# Tuning a minibinder against ribosomal protein uL24

The starting design is a 94-residue helical minibinder set against the large ribosomal subunit protein uL24 from Chloroflexota.

Target sequence: MAAKIRRNDTVYVAAGKDRGKRGTVERVIPSKSRVVVQGVNIIKKHQRPQPGVRQGGIIEMPNPLHISNVRLICPHCDKAVRVSFGTLEDGRKVRRCKTCNETID

Starting design: GPPVRSFANLTSDELGDLIEEALERNGYDRYSADELEALAERGDRQAAVILRFMNLYAALLTADDDDEDDPAVQRTRRILASGDPEMLAVFARQ

Structure prediction before any mutation:
Amino acid sequence: MAAKIRRNDTVYVAAGKDRGKRGTVERVIPSKSRVVVQGVNIIKKHQRPQPGVRQGGIIEMPNPLHISNVRLICPHCDKAVRVSFGTLEDGRKVRRCKTCNETID
Amino acid sequence: GPPVRSFANLTSDELGDLIEEALERNGYDRYSADELEALAERGDRQAAVILRFMNLYAALLTADDDDEDDPAVQRTRRILASGDPEMLAVFARQ
């Protein structure tokens, strides 16, 4: 199923403690309407020692954000935009920026 | 501007802007969605309604095409146009 926000997109954070920041999408969790953004919503977690892990300790990891709390940044016009879907001449489906009409993929 | 009586004619951009404004006006602009869910579970009706808008917006973000006949888009528009008093009350002037 196609999604308008995908891994490796740049997004703007519209709410939460990191409101106003930009970051790269690490992954999308569609079943929960969540997205993980690198460098955003960082939490500290105590990780216990495990097989294959020499030493546990405190690790930092991004906690998922609600997808409604981020907006796609178009790489061509460098601002928060909405996307539509278009079809290339070879039949491939691509995302287009609704503001500048450039292909985002 | 005039009071909002229906959300039927909002673009997805305008809906996103309304959600952001509602979060800020209610002091939730620095809350995560998980924190809003916890407030809603404790009976905070404003948080519950804002989450409802957030999930409606999320449905628009996951729509497959901008097809005017997309069932998920049509269903979301119908809910937004329903005139739900609780939804209208969140955006009423205080």
């Amino acid at each position: 199923m196609a999604a308008k926000i995908r891994r490796n997109d740049t997004v703007y954070v519209a709410a939460g403690k990191d409101r106003g920041k930009r970051g790269t999408v690490e992954r999308v969790i569609p079943s929960k309407s969540r997205v993980v953004v690198q460098g955003v919503n960082i939490i500290k977690k105590h990780q216990r020692p495990q097989p294959g892990v020499r030493q546990g300790g405190i690790i930092e990891m991004p906690n998922p954000l609600h997808i409604s709390n981020v907006r796609l940044i178009c790489p061509h016009c460098d601002k928060a935009v909405r996307v539509s879907f278009g079809t290339l001449e070879d039949g491939r489906k691509v995302r287009r920026c609704k503001t500048c009409n450039e292909t985002i993929d | 501007g005039p009071p909002v009586r229906s959300f039927a004619n909002l673009t997805s951009d305008e809906l996103g802007d309304l959600i952001e404004e509602a979060l800020e006006r209610n002091g939730y602009d620095r809350y995560s969605a998980d924190e809003l869910e916890a407030l809603a579970e404790r009976g905070d009706r404003q948080a519950a309604v804002i989450l409802r808008f957030m999930n409606l917006y999320a449905a628009l973000l996951t729509a497959d095409d901008d097809d005017e006949d997309d069932p998920a888009v049509q269903r979301t528009r119908r809910i937004l146009a329903s005139g739900d008093p609780e939804m209208l009350a969140v955006f009423a002037r205080q």

Acidic side chains on the binder's first two helices pair with the target's R19, R34 and R71. Helix 3 lies against target H66, I67 and S68, and the acidic loop after it reaches target K93 and K98. All structures and binding effects here come from computer modelling, not from measurement.

Each mutant makes one change to the binder and is compared with the template, the best design up to that point.

## 1. M54N

What happens when asparagine replaces M54 in helix 3?

M54N is predicted to bind worse. Methionine rests against target H66 and S68, and the shorter, polar asparagine may be unable to fill that space. The mutant cannot be placed reliably, so its contacts are unknown.

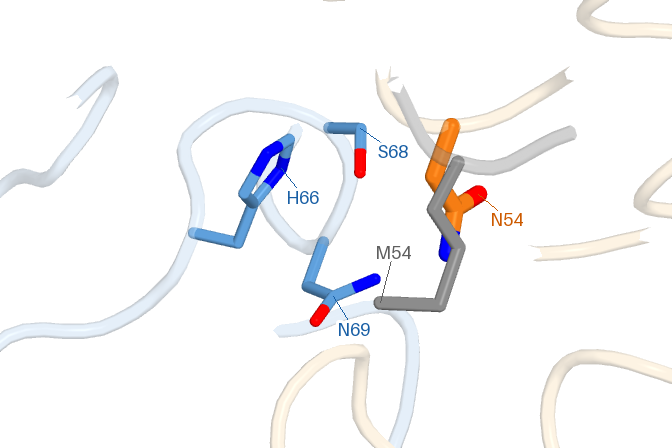
M54N beside target H66, S68 and N69, with the old side chain gray, the new one orange and target residues blue. Dashes in these pictures mark polar contacts in a single prediction; the text counts only contacts that most of the models share.

## 2. R30A

Does loop position 30 need its arginine?

R30A leaves predicted binding about the same. Arginine touches target K17 and hydrogen-bonds to its backbone, while alanine makes a backbone-to-backbone bond with target G16. That bond needs no long side chain and may compensate.

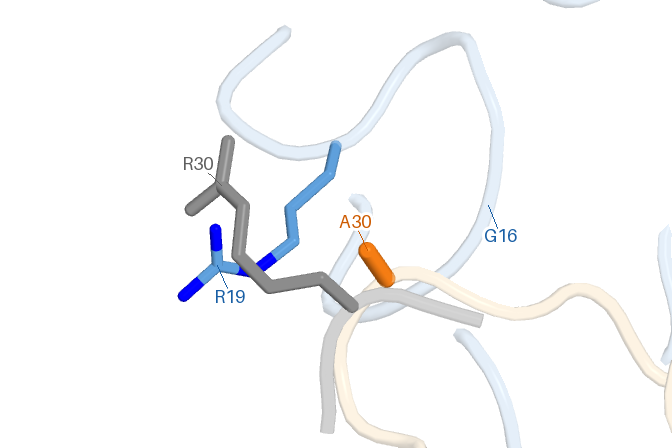
R30A near target G16 and R19, with the old binder laid onto the new pose.

## 3. A33M

How does a longer side chain fare at position 33 in helix 2?

The predicted effect of A33M is negative. Alanine sits directly against target H66, so methionine may be too bulky, although there is no dependable model of the mutant complex to confirm this.

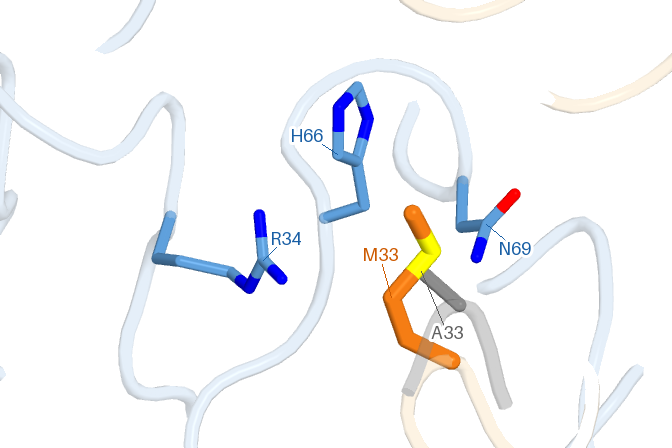
A33M with target R34, H66 and N69.

## 4. M54Q

Can glutamine stand in for the binder's M54?

M54Q is predicted to bind about as well as the template. Glutamine, close to methionine in length, keeps the contact with target S68 but not H66. Binder E37 loses its salt bridge to target R34, while binder A33 gains a possibly offsetting backbone hydrogen bond to target N69. The template keeps methionine.

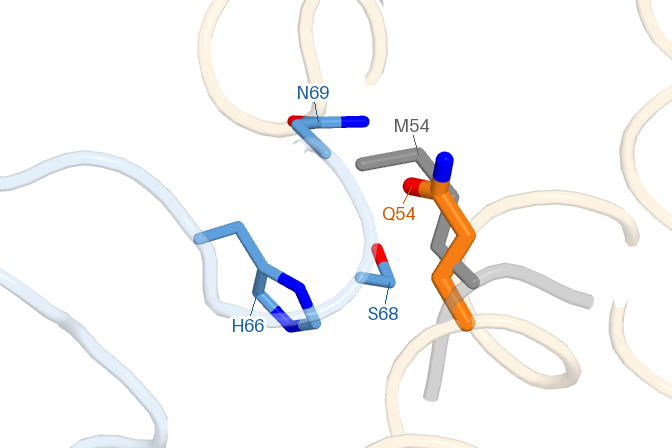
M54Q beside target H66, S68 and N69.

## 5. R30F

What does an aromatic ring do at loop position 30?

R30F makes little predicted difference. Phenylalanine lies against target R19, and a bond between backbones replaces arginine's contacts with target K17. The positive charge appears dispensable.

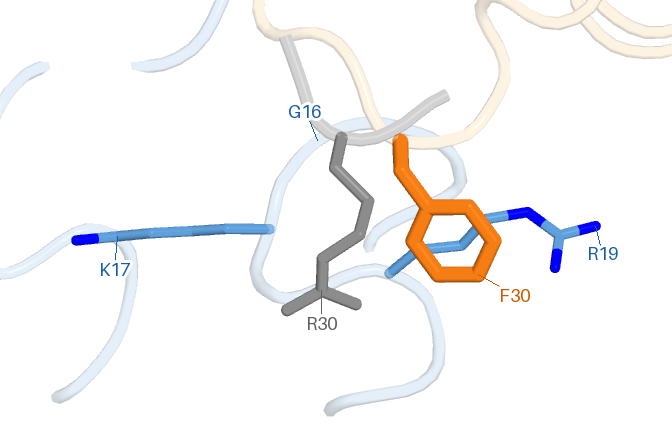
R30F with target G16, K17 and R19.

## 6. N55D

Does a negative charge matter at position 55 in helix 3?

The predicted effect of N55D is neutral. Asparagine and aspartate are similar in shape and both hydrogen-bond to target H66, which probably explains the tolerance. Binder D64 also settles against target K93, without evident benefit.

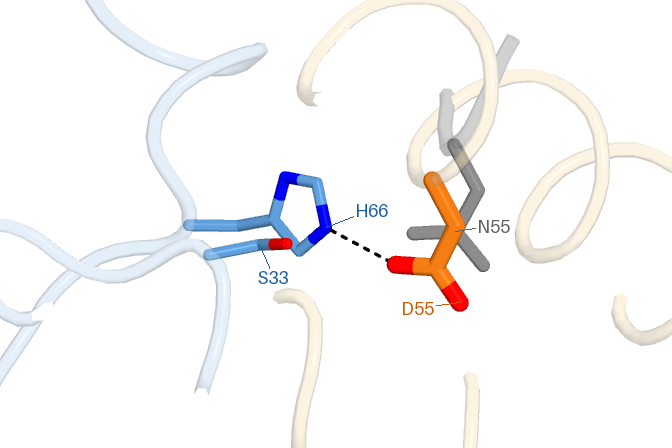
N55D near target S33 and H66.

## 7. A63L

What if leucine replaces A63 in the loop after helix 3?

Predicted binding is essentially unchanged by A63L. Both residues only graze target A2, K4 and F85, so the added hydrophobic surface seems to go unused.

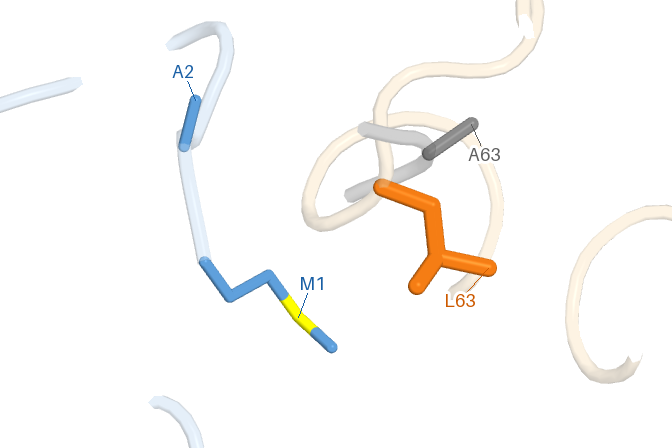
A63L near target M1 and A2.

## 8. E37Y

What comes of exchanging E37 in helix 2 for tyrosine?

E37Y is predicted to strengthen binding and enters the template. Glutamate forms a salt bridge with target R34, which tyrosine only brushes, while binder D29 gains packing against target R19. The lost bridge may be worth little, since binder D34 also pairs with that arginine, but the contacts do not clearly explain the gain.

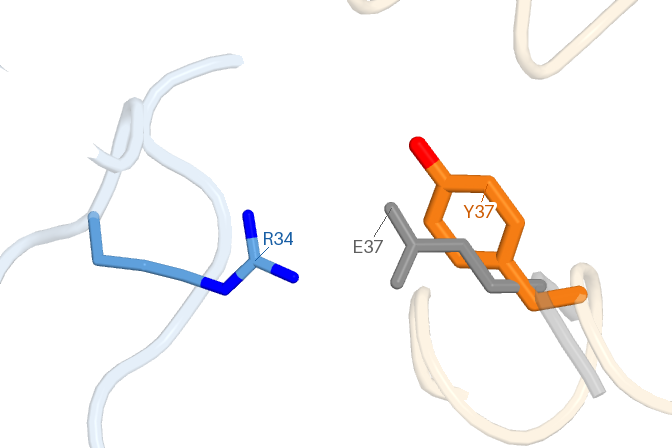
E37Y beside target R34.

## 9. R30D

How does the binder respond to a charge reversal at loop position 30?

R30D is a poorer predicted binder. Aspartate gives up the backbone bond to target K17 and pairs with target R19, while binder E24 loses its own bridge to that arginine. The new salt bridge may therefore merely displace an existing one. Binder L61 also loses packing against target K4.

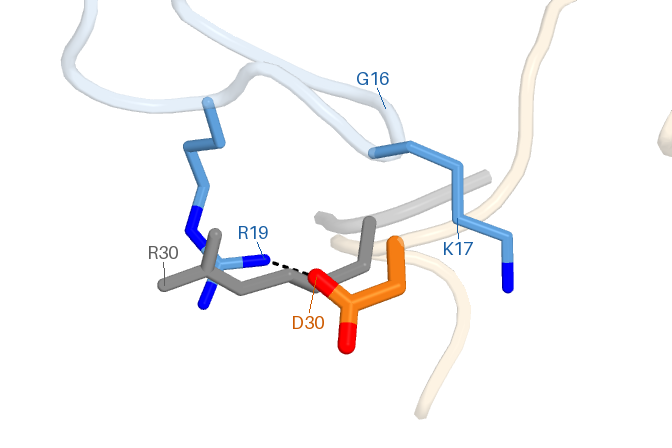
R30D with target G16, K17 and R19.

## 10. Y31A

What follows when the binder's loop residue Y31 shrinks to alanine?

Y31A is predicted to weaken binding. Tyrosine only skims target A15 and G16, yet without it the binder shifts. Alanine makes a backbone hydrogen bond to target N69 and helix 1 finds new partners, but binder E24 and D29 lose their respective bonds to target R19 and G16. The ring may help hold the loop in position.

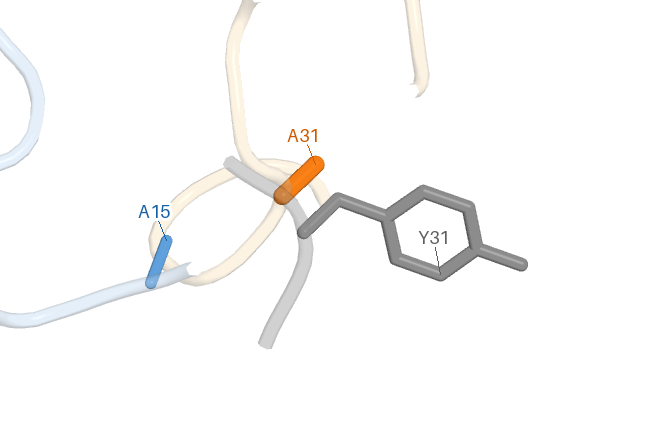
Y31A near target A15, with the old binder laid onto the new pose.

## 11. M54Y

Does tyrosine suit position 54 in helix 3?

M54Y is predicted to bind far worse, and the mutant has no trustworthy placement on the target. A rigid, bulky ring probably cannot fit where flexible methionine nestles against target H66 and S68.

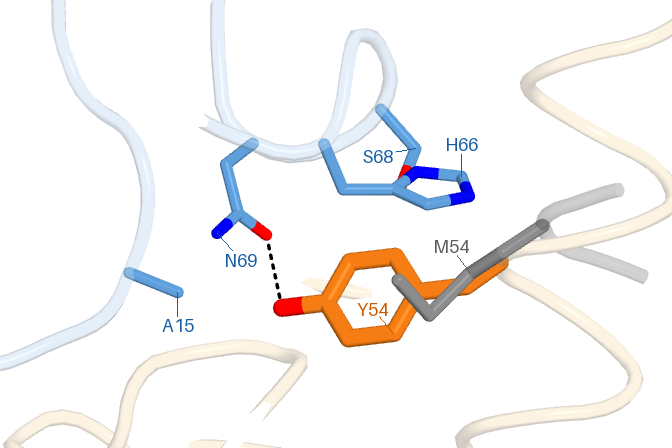
M54Y with target A15, H66, S68 and N69.

## 12. D17L

What if D17 in helix 1 becomes hydrophobic?

D17L has a negative predicted effect. In the template, aspartate forms salt bridges with target R71 and R82, whereas leucine makes only glancing contact with the latter. This basic patch appears to need a charged partner.

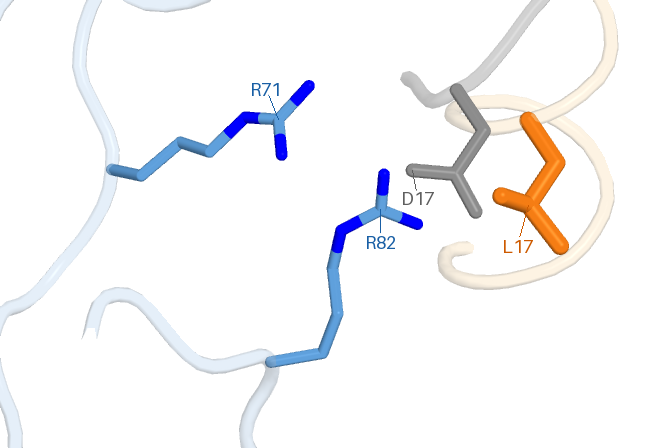
D17L beside target R71 and R82.

## 13. D29P

How does proline behave at loop position 29?

D29P is a much poorer predicted binder. Aspartate bonds through its backbone to target G16 and both touches and pairs with target R19, while proline makes no lasting contact. Proline lacks the charge and a backbone NH, and may distort the loop. Despite new contacts elsewhere, binder E24, R30 and M54 lose links to target R19, K17 and S68, respectively.

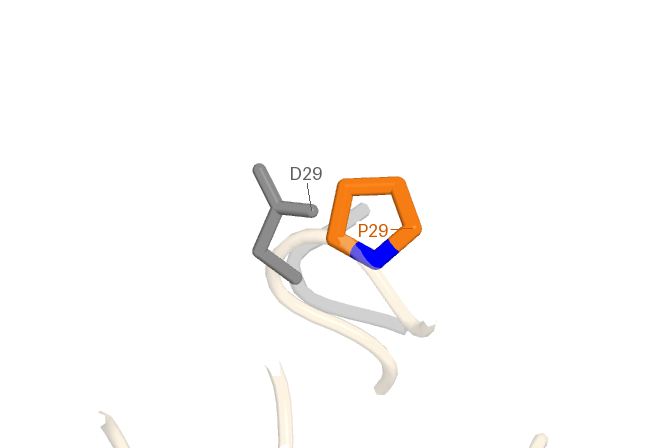
D29P with the old binder laid onto the new pose and no target residue close enough to draw.

## 14. D29S

And what about serine at the same position?

D29S is predicted to bind worse. Serine preserves the backbone bond to target G16 but loses the packing and salt bridge with target R19. The penalty is smaller than proline's, suggesting that both backbone and side chain contribute.

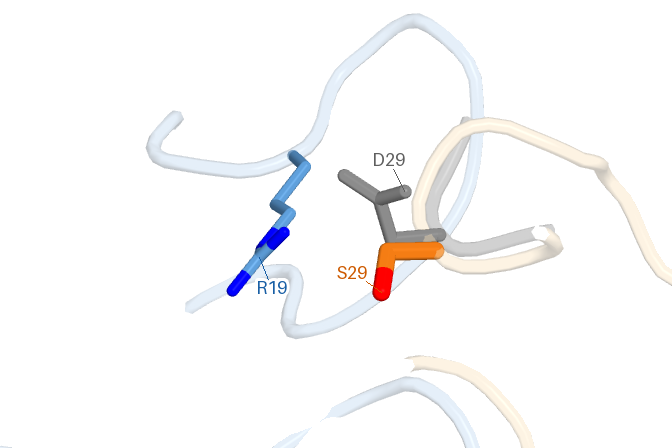
D29S near target R19.

## 15. D64A

Does the binder's acidic loop depend on D64?

D64A has no appreciable predicted effect. Aspartate touches target F85 and pairs with target K93, whereas alanine rests against target M1. The new contact may compensate, or this salt bridge may contribute little. The template retains aspartate.

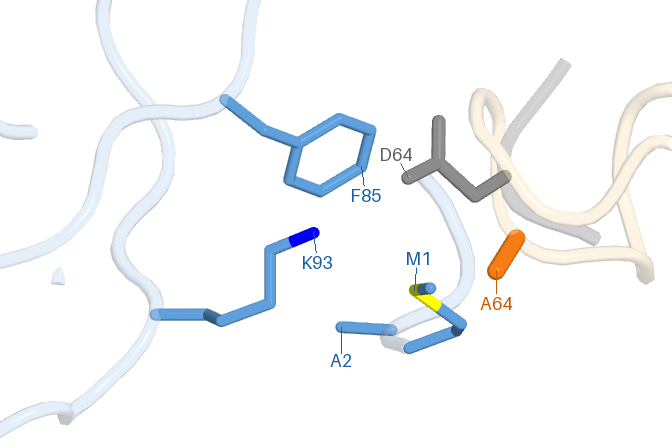
D64A with target M1, A2, F85 and K93.

## 16. I19L

Does side-chain branching matter at position 19 in helix 1?

I19L is a better predicted binder, and the change joins E37Y in the template. Isoleucine has no consistent target contact, but leucine, branching farther from the backbone, reaches target S68. Binder T11 also meets target R82, and binder E20 hydrogen-bonds to target Y12, though binder L61 loses packing with target K4. Helix 1 may now sit more snugly.

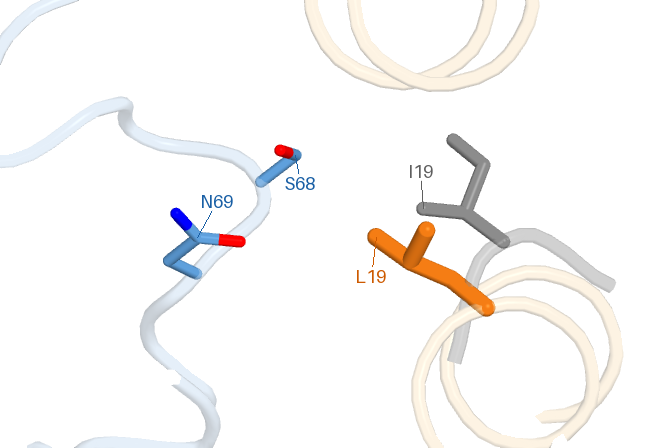
I19L beside target S68 and N69.

## 17. M54Q

What does glutamine at position 54 do in the current template?

This time M54Q is predicted to weaken binding greatly. Glutamine touches and hydrogen-bonds to target S68 but loses target H66. Contacts rearrange elsewhere: some form, while binder T11 and E20 lose their packing against target R82 and A14, respectively.

The same change was neutral before E37Y and I19L. With binder L19 now also against target S68, a polar neighbour may fit less well, though neither intervening change is isolated as the cause.

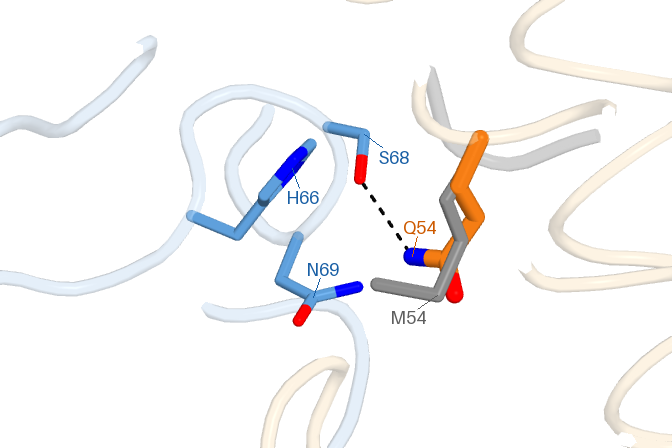
M54Q with target H66, S68 and N69.

## 18. T62L

What happens when leucine replaces T62 at the end of helix 3?

The predicted effect of T62L is positive, and the change is carried forward. Threonine scarcely reaches target A2 and I67, while leucine lies against target P30, S33 and I67. The larger nonpolar side chain probably covers this mostly hydrophobic patch more fully.

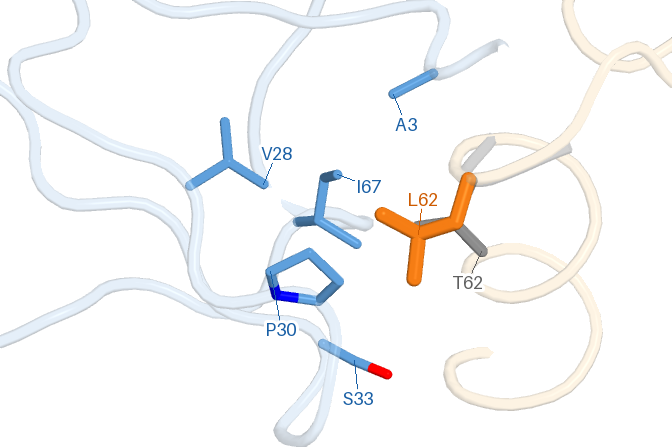
T62L among target A3, V28, P30, S33 and I67.

## 19. E20F

How does phenylalanine fare in place of E20 in helix 1?

E20F is predicted to bind worse. The ring keeps contact with target A14 but cannot reproduce glutamate's salt bridge to target R71. Binder D13 also loses its bridge to that arginine, and binder L19 leaves target S68. A new hydrogen bond from binder S12 to target K4 apparently does not make up the loss.

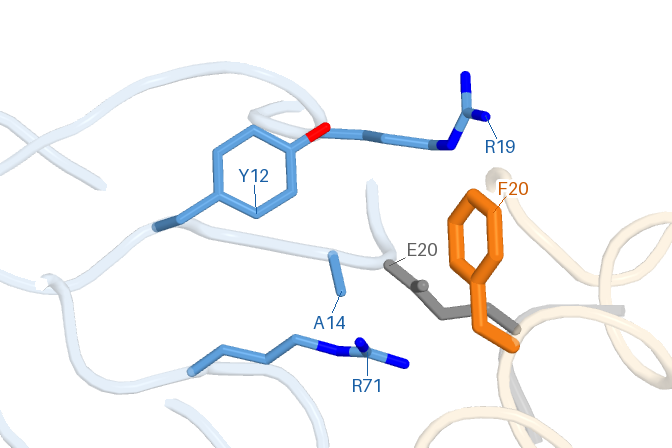
E20F with target Y12, A14, R19 and R71.

## The final design

The best design carries E37Y, I19L and T62L and is predicted to bind far better than the start, with a confidently modelled interface.

Final sequence: GPPVRSFANLTSDELGDLLEEALERNGYDRYSADELYALAERGDRQAAVILRFMNLYAALLLADDDDEDDPAVQRTRRILASGDPEMLAVFARQ

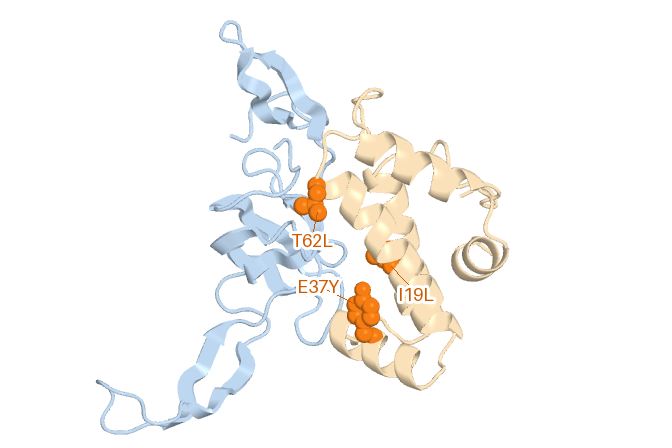
The final complex, with the target pale blue, the binder pale orange and side chains that differ from the start as orange spheres.

## What does this target want from a binder?

The predictions favor acidic side chains facing the target's arginines: binder D13, D17 and E20 at target R71, binder E24 and D29 at target R19, and binder D34 at target R34. Substitutions support this directly at positions 17, 20 and 29. Backbone bonds from binder D29 and L61 to target G16 and K4 further anchor the modelled interface.

Around target H66, I67 and S68, the predictions favor nonpolar side chains of fitting size: alanine at binder position 33, methionine at 54, and leucine at 19 and 62. Tyrosine is preferred over alanine at 31 and over glutamate at 37, despite little direct contact. Positions 55, 63 and 64 tolerate the changes tried, and 30 accepts alanine or phenylalanine.

The predictions argue against proline at 29, aspartate at 30, extra bulk at 33, and asparagine or tyrosine at 54. Glutamine at 54 is also best avoided, since it is tolerated in the starting design but carries a large predicted cost once L19 and Y37 are in the binder.